Side-chain swaps in an antibody Fv against a DUF4258 protein

The starting design was an antibody Fv modelled against a DUF4258 domain-containing protein from Bacillota, with its loops lying across the target's strands and reaching the neighbouring helices. All structures and binding effects here were computed, not measured.

Target: MKVIVTVHARQRLHEERQRGIRVEDIIRAANQIPGSVPIATRFRGFMSLSGRTFDIVAKDIAQGRLVITVIGK

Starting design: VH: EVQLVQSGAEVKKPGESLKISCKGSGYLEFLTLDGWVRQMPGKGLEWMGIIDLFDNDTRYSPSFQGQVTISADKSITTAYLQWSSLKASDTAMYYCARLSLGEPGWYWGQGTLVTVSS VL: DIVMTQTPLSSPVTLGQPASISCRSSQSLQKIRRQGELSWLQQRPGQPPRLLIYDEYDPASGVPDRFSGSGAGTDFTLKISRVEAEDVGVYYCMQRWNMPYTFGGGTKVEIK

Co-folded model of the target and the binder:
């Protein structure tokens, strides 16, 4: 499915808390969410290729699945 | 620390309009959902609707669709609940509840008592 | 709409004894990565609701450890290990799995 990563979410990847998490990890996480996401929702427990655990906040819009932010763990 | 401060109690007559507010403080509000909850005297909690402060997407529970208007002004971190024509049956306590999607938790305002009587 | 059924409606409890409140949903609340779309609220007499437990079992900030949540799918439980006088009030479960969000009917906890 089409995944749109916001400027905000991309900027969060440069913070120390998100070290080891890349845009590709976020896109892969968004594609693992089954069904529709009609309301902004936090999805938990994804793993980056580097082994970092992270959550994303996502919402389905007309253009695709929007990733609003990322939260490293 | 997130704090939600609602506007003061209101005493109104049937047919009058009303707009009550819920002002938040603290962290980033654009990752929040603001909701309104009604509690009729002696009754439980009822979800009225929600607004996504990121894009102003607004969703109503079916029994409140067309009965109220939910809106927000995110430049002052404030959400609103509005009636165009109050009924006596609108007498209730109204709470705002705000969900932070970036930080865990639901936060509740202190409530706004609305009394509608002739 | 998802119906949330709470039992019991009233829970009179001897001070210092445990209390257990059940919440059952009309649909499963279990989906991949969306665990814990079930919250527990406390409303003390004359006060606004207060978050106790979010995401099924995570305590909110400042909540005493005598409160715990458990369950999954359709069956959820709030436990108070030793009821104190300050725990008197009405407890609600709330789901935000699907719109409209819904509350349970409430459980009144009181000291007998």
């Amino acid at each position: 499915m089409k995944v749109i990563v916001t400027v905000h979410a991309r900027q969060r990847l440069h913070e120390e808390r998100q070290r080891g998490i890349r845009v590709e990890d976020i896109i892969r996480a968004a594609n693992q969410i089954p069904g529709s996401v009609p309301i902004a929702t936090r999805f938990r427990g994804f793993m980056s290729l580097s082994g970092r655990t992270f959550d994303i906040v996502a919402k389905d819009i007309a253009q695709g699945r929007l990733v609003i932010t990322v939260i490293g763990k | 620390e997130v704090q939600l401060v609602q506007s003061g109690a209101e005493v109104k007559k049937p047919g009058e309009s009303l707009k009550i507010s819920c002002k938040g403080s603290g962290y980033l509000e654009f990752l929040t959902l603001d909701g309104w909850v009604r509690q009729m005297p002696g009754k439980g909690l009822e979800w009225m609707g929600i607004i996504d402060l990121f894009d102003n997407d607004t969703r109503y529970s079916p029994s409140f669709q067309g009965q109220v208007t939910i809106s927000a002004d995110k430049s002052i971190t404030t959400a609103y609940l509005q009636w165009s024509s109050l009924k006596a049956s609108d007498t209730a306590m109204y709470y705002c509840a705000r969900l932070s999607l970036g930080e865990p938790g639901w936060y509740w305002g202190q409530g706004t008592l609305v009394t509608v009587s002739s | 709409d998802i119906v949330m059924t709470q039992t019991p409606l009233s829970s009179p409890v001897t001070l210092g004894q445990p209390a257990s409140i059940s919440c059952r949903s009309s649909q499963s609340l279990q989906k991949i990565r969306r665990q814990g779309e079930l919250s527990w609220l406390q409303q003390r007499p004359g006060q606004p609701p207060r978050l106790l437990i979010y995401d099924e079992y995570d305590p909110a900030s400042g909540v005493p450890d005598r409160f715990s949540g458990s369950g999954a799918g359709t069956d959820f439980t709030l436990k108070i290990s030793r009821v104190e006088a300050e725990d008197v009030g009405v407890y609600y479960c709330m789901q935000r799995w699907n719109m409209p969000y819904t509350f349970g009917g409430g459980t009144k906890v009181e000291i007998k």

Numbering is sequential along each chain. Binder residues carry a VH or VL label, and unlabelled residues are the target's.

In CDR-H3, VH Leu101 rested on Ala40 and Val57, while the backbone of VH Gly102 hydrogen-bonded to Arg42. VH Asp52, VH Asp55 and VH Asp57 formed salt bridges with Lys59. VL Arg33 lay against Phe43 and Phe46, and VL Asp55 paired with Arg44.

Round 1 swapped VL tyrosine 101 to arginine, and predicted affinity was conserved. Both side chains only grazed Ile39. A backbone hydrogen bond appeared between VL Gln35 and Arg44 without evident benefit, and the tyrosine stayed.

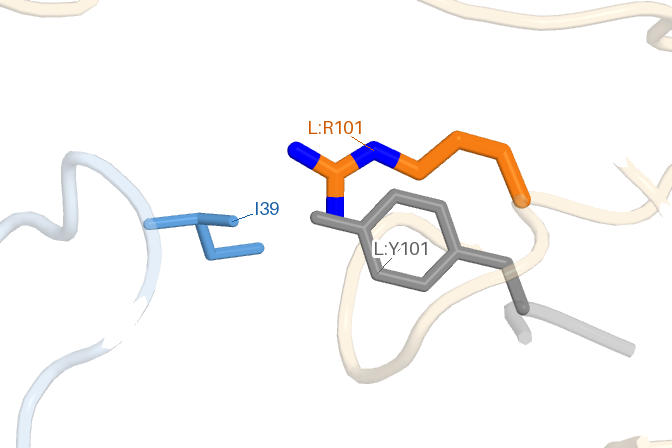
VL tyrosine 101 to arginine beside target Ile39, with the old side chain gray, the new one orange and target residues blue. Only one of the repeated predictions is pictured each time, with dashes for its possible hydrogen bonds; the text goes by what most predictions agree on, which may be fewer bonds.

Round 2 set VH glycine 102 to glutamate against the parent sequence, and modelled binding was stronger. The glutamate kept the backbone bond to Arg42 and added a salt bridge with Arg12, hydrogen bonds to His8 and Thr69, and packing against Thr69. A carboxylate probably suited this cluster of positive charge and hydrogen-bond donors, which glycine had no side chain to reach. The swap was carried forward.

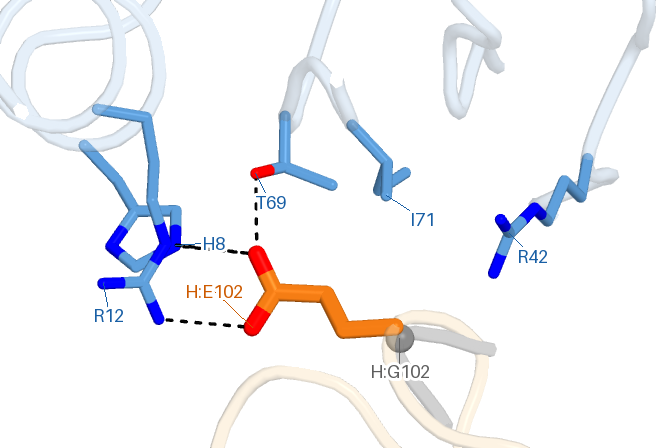
VH glycine 102 to glutamate, with target His8, Arg12, Arg42 and Thr69.

In round 3, after VH tyrosine 27 to tryptophan, predicted binding remained comparable. Neither ring made lasting contact with the target from this CDR-H1 position, and the swap was dropped.

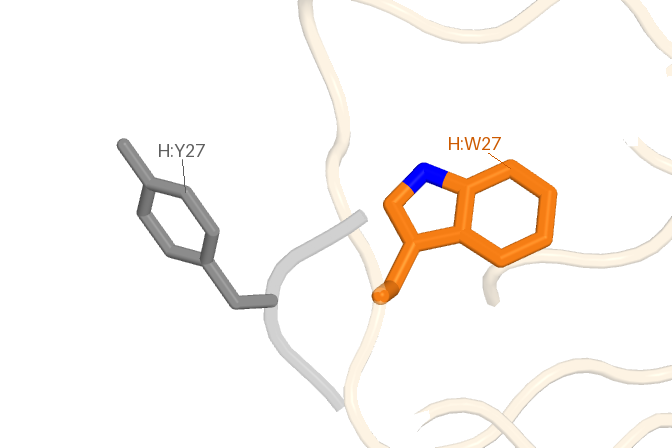
VH tyrosine 27 to tryptophan, with the old binder overlaid on the new pose and no target residue near enough to draw.

In round 4, the VH glutamate 102 to threonine variant was predicted to engage the target less strongly than the parent sequence. Threonine merely brushed Arg42 and Thr69, losing the salt bridge and hydrogen bonds. A short, neutral side chain apparently could not stand in for glutamate, which stayed.

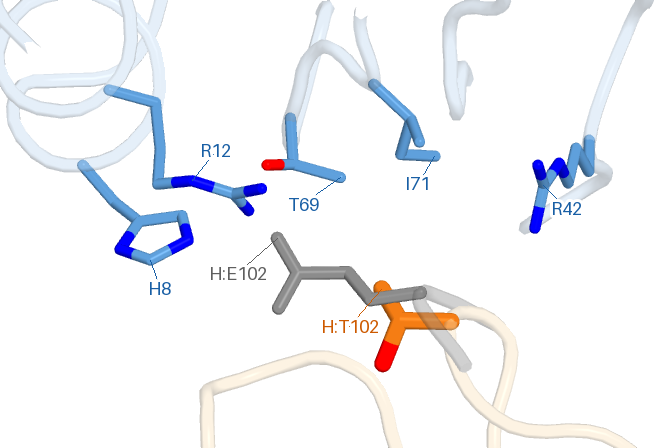
VH glutamate 102 to threonine, with target His8, Arg12, Arg42 and Thr69.

Round 5 introduced VH glutamate 102 to glutamine, and computed affinity was compromised. Glutamine sat loosely by His8, Arg12, Thr69 and Ile71 with none of the former bonds. Since it is almost glutamate's shape without the charge, the charge likely held that network together. The swap was discarded.

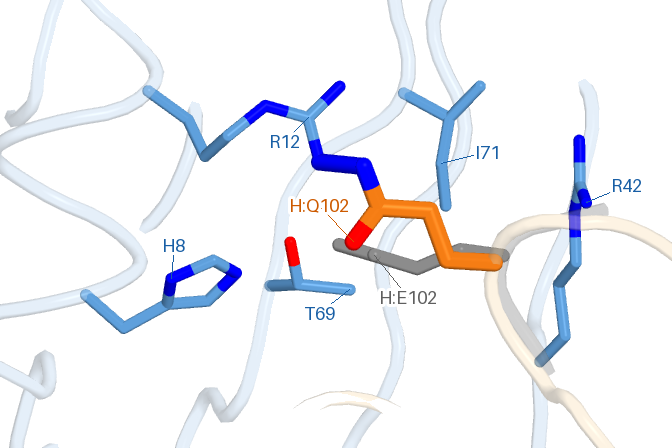
VH glutamate 102 to glutamine, with target His8, Arg12, Thr69 and Ile71.

Round 6 compared VH arginine 59 to methionine with the parent sequence, and the predictions were equivalent. This CDR-H2 position kept its contact with Ile39 but lost a hydrogen bond to the Pro38 backbone, while VL Met99 came away from Ile39. Neither lost contact seemed essential, though the arginine was retained.

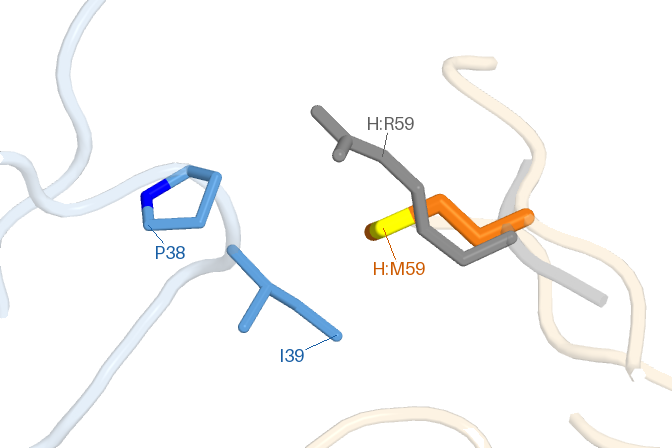
VH arginine 59 to methionine, with target Pro38 and Ile39.

In round 7, after VH leucine 101 to alanine, modelled binding deteriorated. Leucine had covered Ala40 and Val57 and made a backbone hydrogen bond to Arg42, whereas alanine scarcely reached Val57 and Ile68. A methyl group was probably too small for this hydrophobic patch, and leucine stayed.

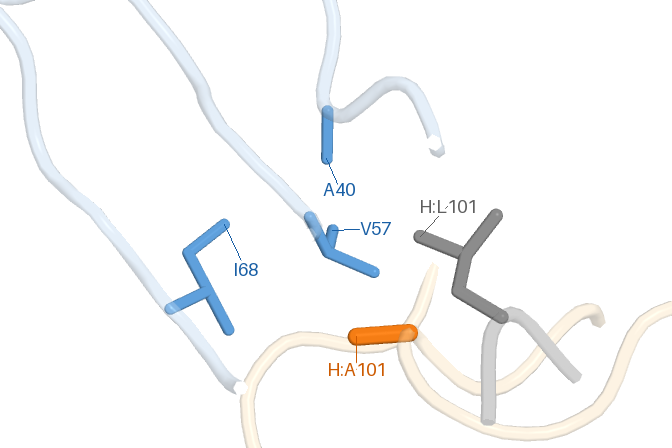
VH leucine 101 to alanine, with target Ala40, Val57 and Ile68.

In round 8, the VH glutamate 102 to tryptophan variant was computed to bind less strongly than the parent sequence. The indole lay against Arg12 and Ile71 and the backbone bond to Arg42 survived, but the side chain's polar bonds vanished and VH Leu31 lost touch with Ile68. Bulk seemed a poor substitute for charge pairing, and the swap was dropped.

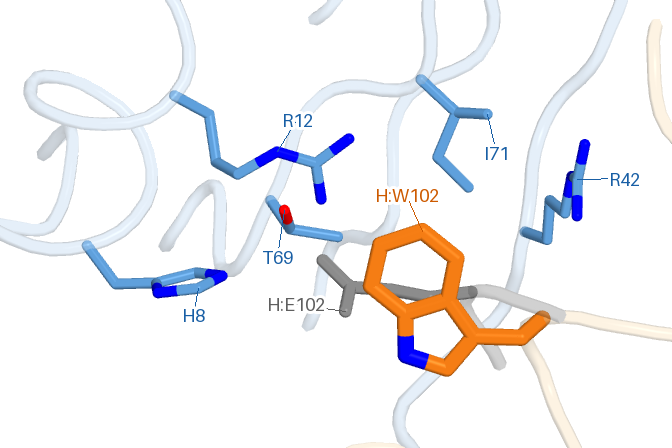
VH glutamate 102 to tryptophan, with target Arg12, Arg42 and Ile71.

Round 9 introduced VH glutamate 102 to arginine, and predicted affinity was severely compromised. No reliable pose emerged, so the new contacts could not be read. Repulsion from Arg12, glutamate's salt-bridge partner, was a plausible cause. Glutamate stayed.

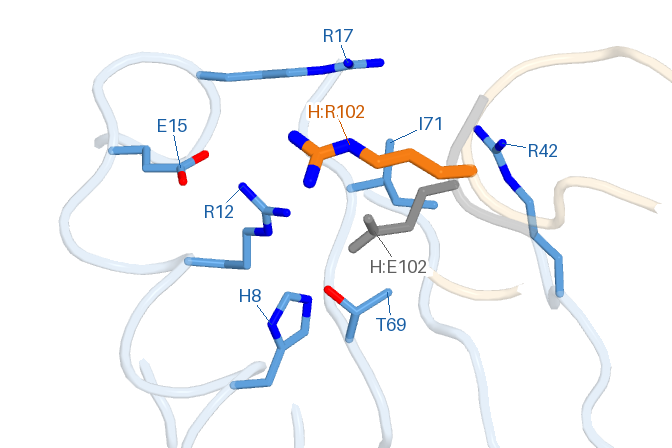
VH glutamate 102 to arginine, with target His8, Arg12, Glu15, Arg17 and Arg42.

Round 10 set VH leucine 101 to glutamate against the parent sequence, and expected binding was weaker. Glutamate still touched Val57 but lost Ala40, and both it and VH Glu102 lost their backbone bonds to Arg42. Together with alanine, this suggested that nonpolar bulk here helped seat the loop. Leucine was retained.

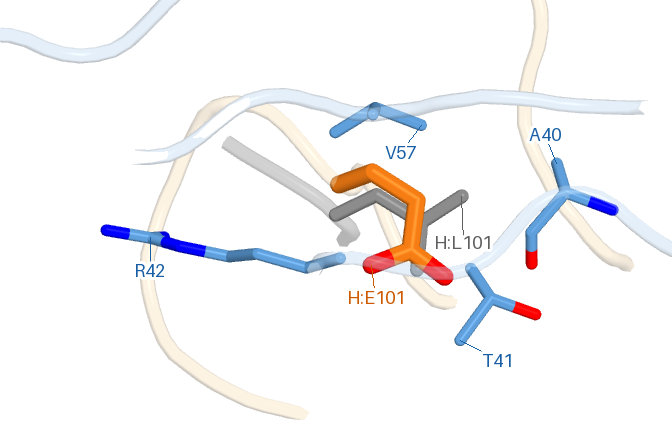
VH leucine 101 to glutamate, with target Ala40, Thr41, Arg42 and Val57.

In round 11, after VH glutamate 103 to aspartate, computed binding remained comparable. Despite sitting in CDR-H3, neither acid held a consistent contact with the target, and the parent sequence was unchanged.

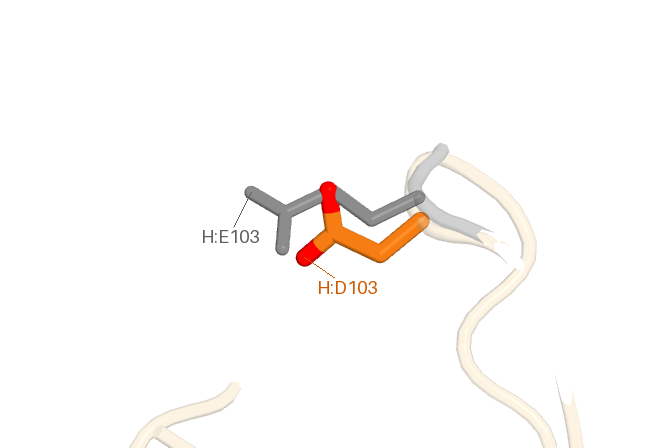
VH glutamate 103 to aspartate, with no target residue near enough to draw.

In round 12, the VL glutamine 35 to glutamate variant was predicted to engage the target about as strongly as the parent sequence. Both residues only skimmed Arg44 from CDR-L1, so the added charge found no firm partner. The swap was not kept.

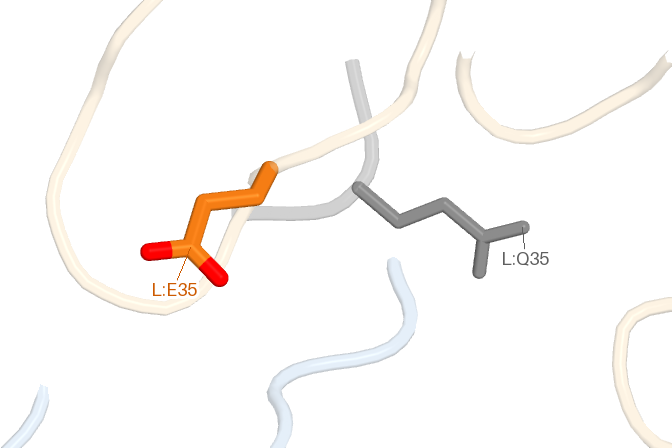
VL glutamine 35 to glutamate, with the old binder overlaid on the new pose and no target residue in drawing range.

Round 13 introduced VH phenylalanine 30 to tyrosine, and modelled affinity was conserved. Phenylalanine had leaned on His8, while tyrosine leaned on Ile68, perhaps an even trade. Phenylalanine stayed.

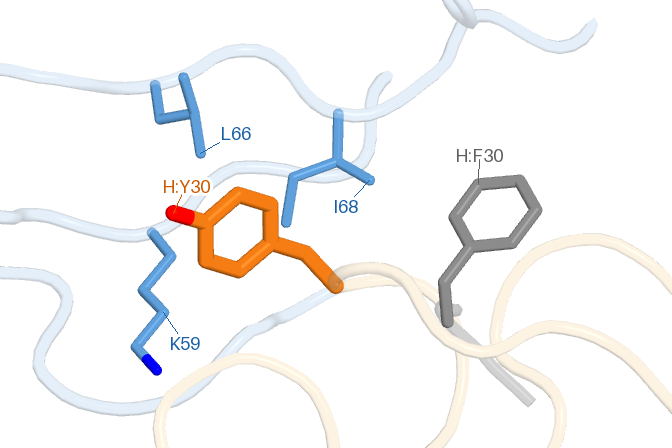
VH phenylalanine 30 to tyrosine, with the old binder overlaid on the new pose near target Lys59, Leu66 and Ile68.

Round 14 compared VL glutamine 35 to aspartate with the parent sequence, and predicted binding was equivalent. Aspartate turned a glancing contact with Arg44 into packing and a salt bridge. The contacts did not explain why this brought no gain, and glutamine stayed.

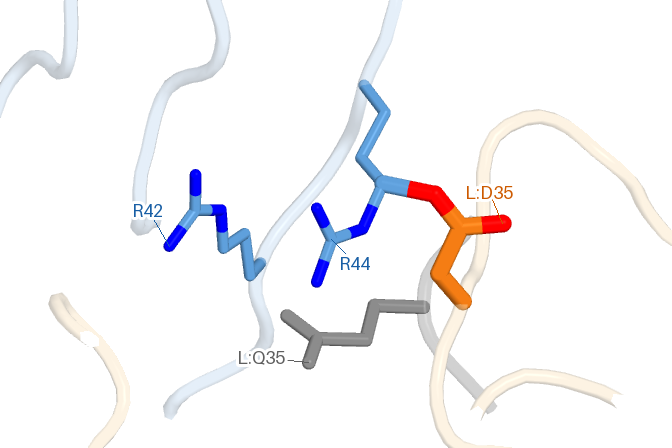
VL glutamine 35 to aspartate, with target Arg42 and Arg44.

In round 15, after VH proline 104 to aspartate, predicted binding improved greatly. Proline had made no stable contact, whereas aspartate lay against Arg42 and formed a salt bridge with Arg44. An acid probably suited these arginines, and removing proline may also have let CDR-H3 settle differently.

The wider interface shifted too. VH Phe30 gained packing with Ile68, VH Leu31 with Val57, and VH Arg59 with Pro38. Meanwhile VH Asp52 lost its salt bridge to Lys59, VH Phe54 left Leu66, and VL Arg33 lost a hydrogen bond to the Gly45 backbone. The gain therefore may not have come from the new salt bridge alone. The swap was carried forward.

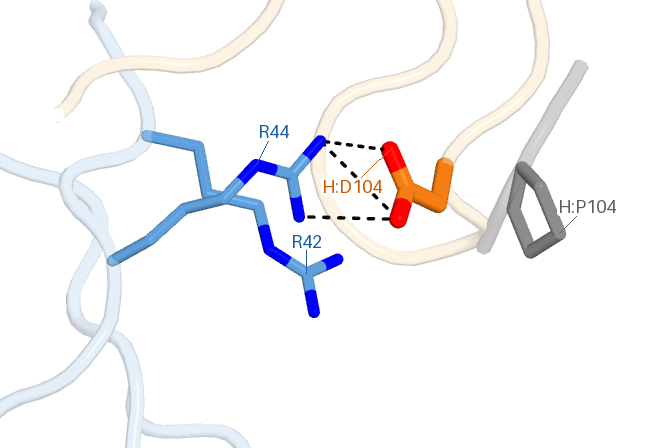
VH proline 104 to aspartate, with target Arg42 and Arg44.

In round 16, the VL arginine 33 to leucine variant was predicted to engage the target far less strongly than the parent sequence. Despite their like charges, the arginine had rested against Arg44 and shared a backbone-to-backbone hydrogen bond with it. Leucine contacted the target's Ile33 and Phe46 instead. Losing the hold on Arg44 probably outweighed any relief from repulsion, and arginine stayed.

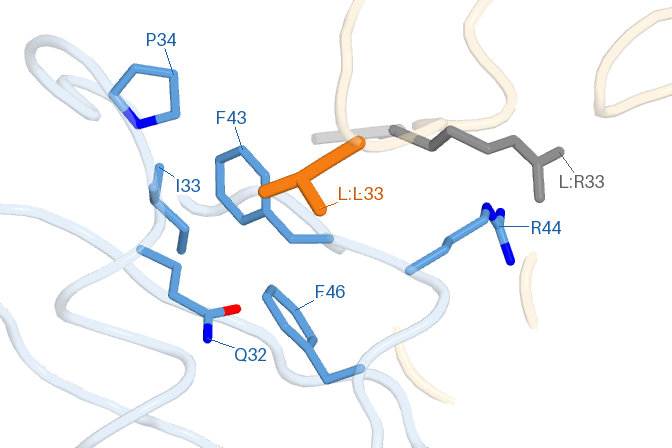
VL arginine 33 to leucine, with target Ile33, Phe43, Arg44 and Phe46.

The best design combined VH glycine 102 to glutamate with VH proline 104 to aspartate. It was predicted to bind far better than the start, with a confidently modelled interface.

Final design: VH: EVQLVQSGAEVKKPGESLKISCKGSGYLEFLTLDGWVRQMPGKGLEWMGIIDLFDNDTRYSPSFQGQVTISADKSITTAYLQWSSLKASDTAMYYCARLSLEEDGWYWGQGTLVTVSS VL: DIVMTQTPLSSPVTLGQPASISCRSSQSLQKIRRQGELSWLQQRPGQPPRLLIYDEYDPASGVPDRFSGSGAGTDFTLKISRVEAEDVGVYYCMQRWNMPYTFGGGTKVEIK

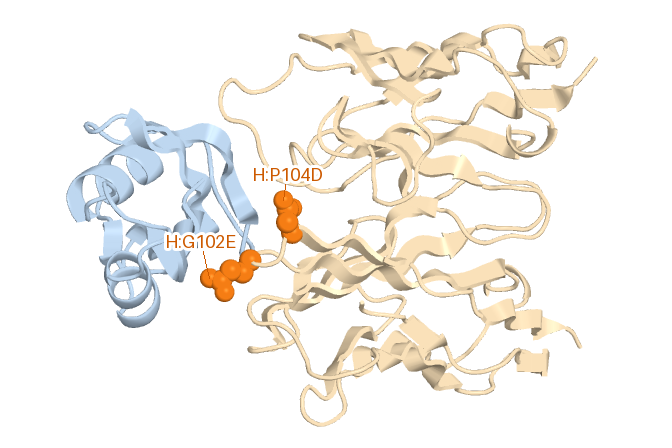
The final complex, with the target pale blue, the binder pale orange and the side chains changed from the start as orange spheres.

For this target, the predictions favored a CDR-H3 combining hydrophobic packing with well-placed acids: leucine at VH 101 over Ala40 and Val57, glutamate at VH 102 facing His8, Arg12 and Thr69, and aspartate at VH 104 beside Arg42 and Arg44. They also favored arginine at VL 33, its backbone paired with Arg44. Around that core, the final model had VH Asp55 and VH Asp57 on Lys59, VL Asp55 on Arg44, and VH Leu31 and VL Ile32 on nonpolar patches, although no swap tested these.

The predictions argued against neutral, bulky or especially positive replacements at VH 102, a tiny or acidic residue at VH 101, and leucine at VL 33. Negative charge helped only in particular places, since acids at VL 35 brought no predicted gain even when a salt bridge formed.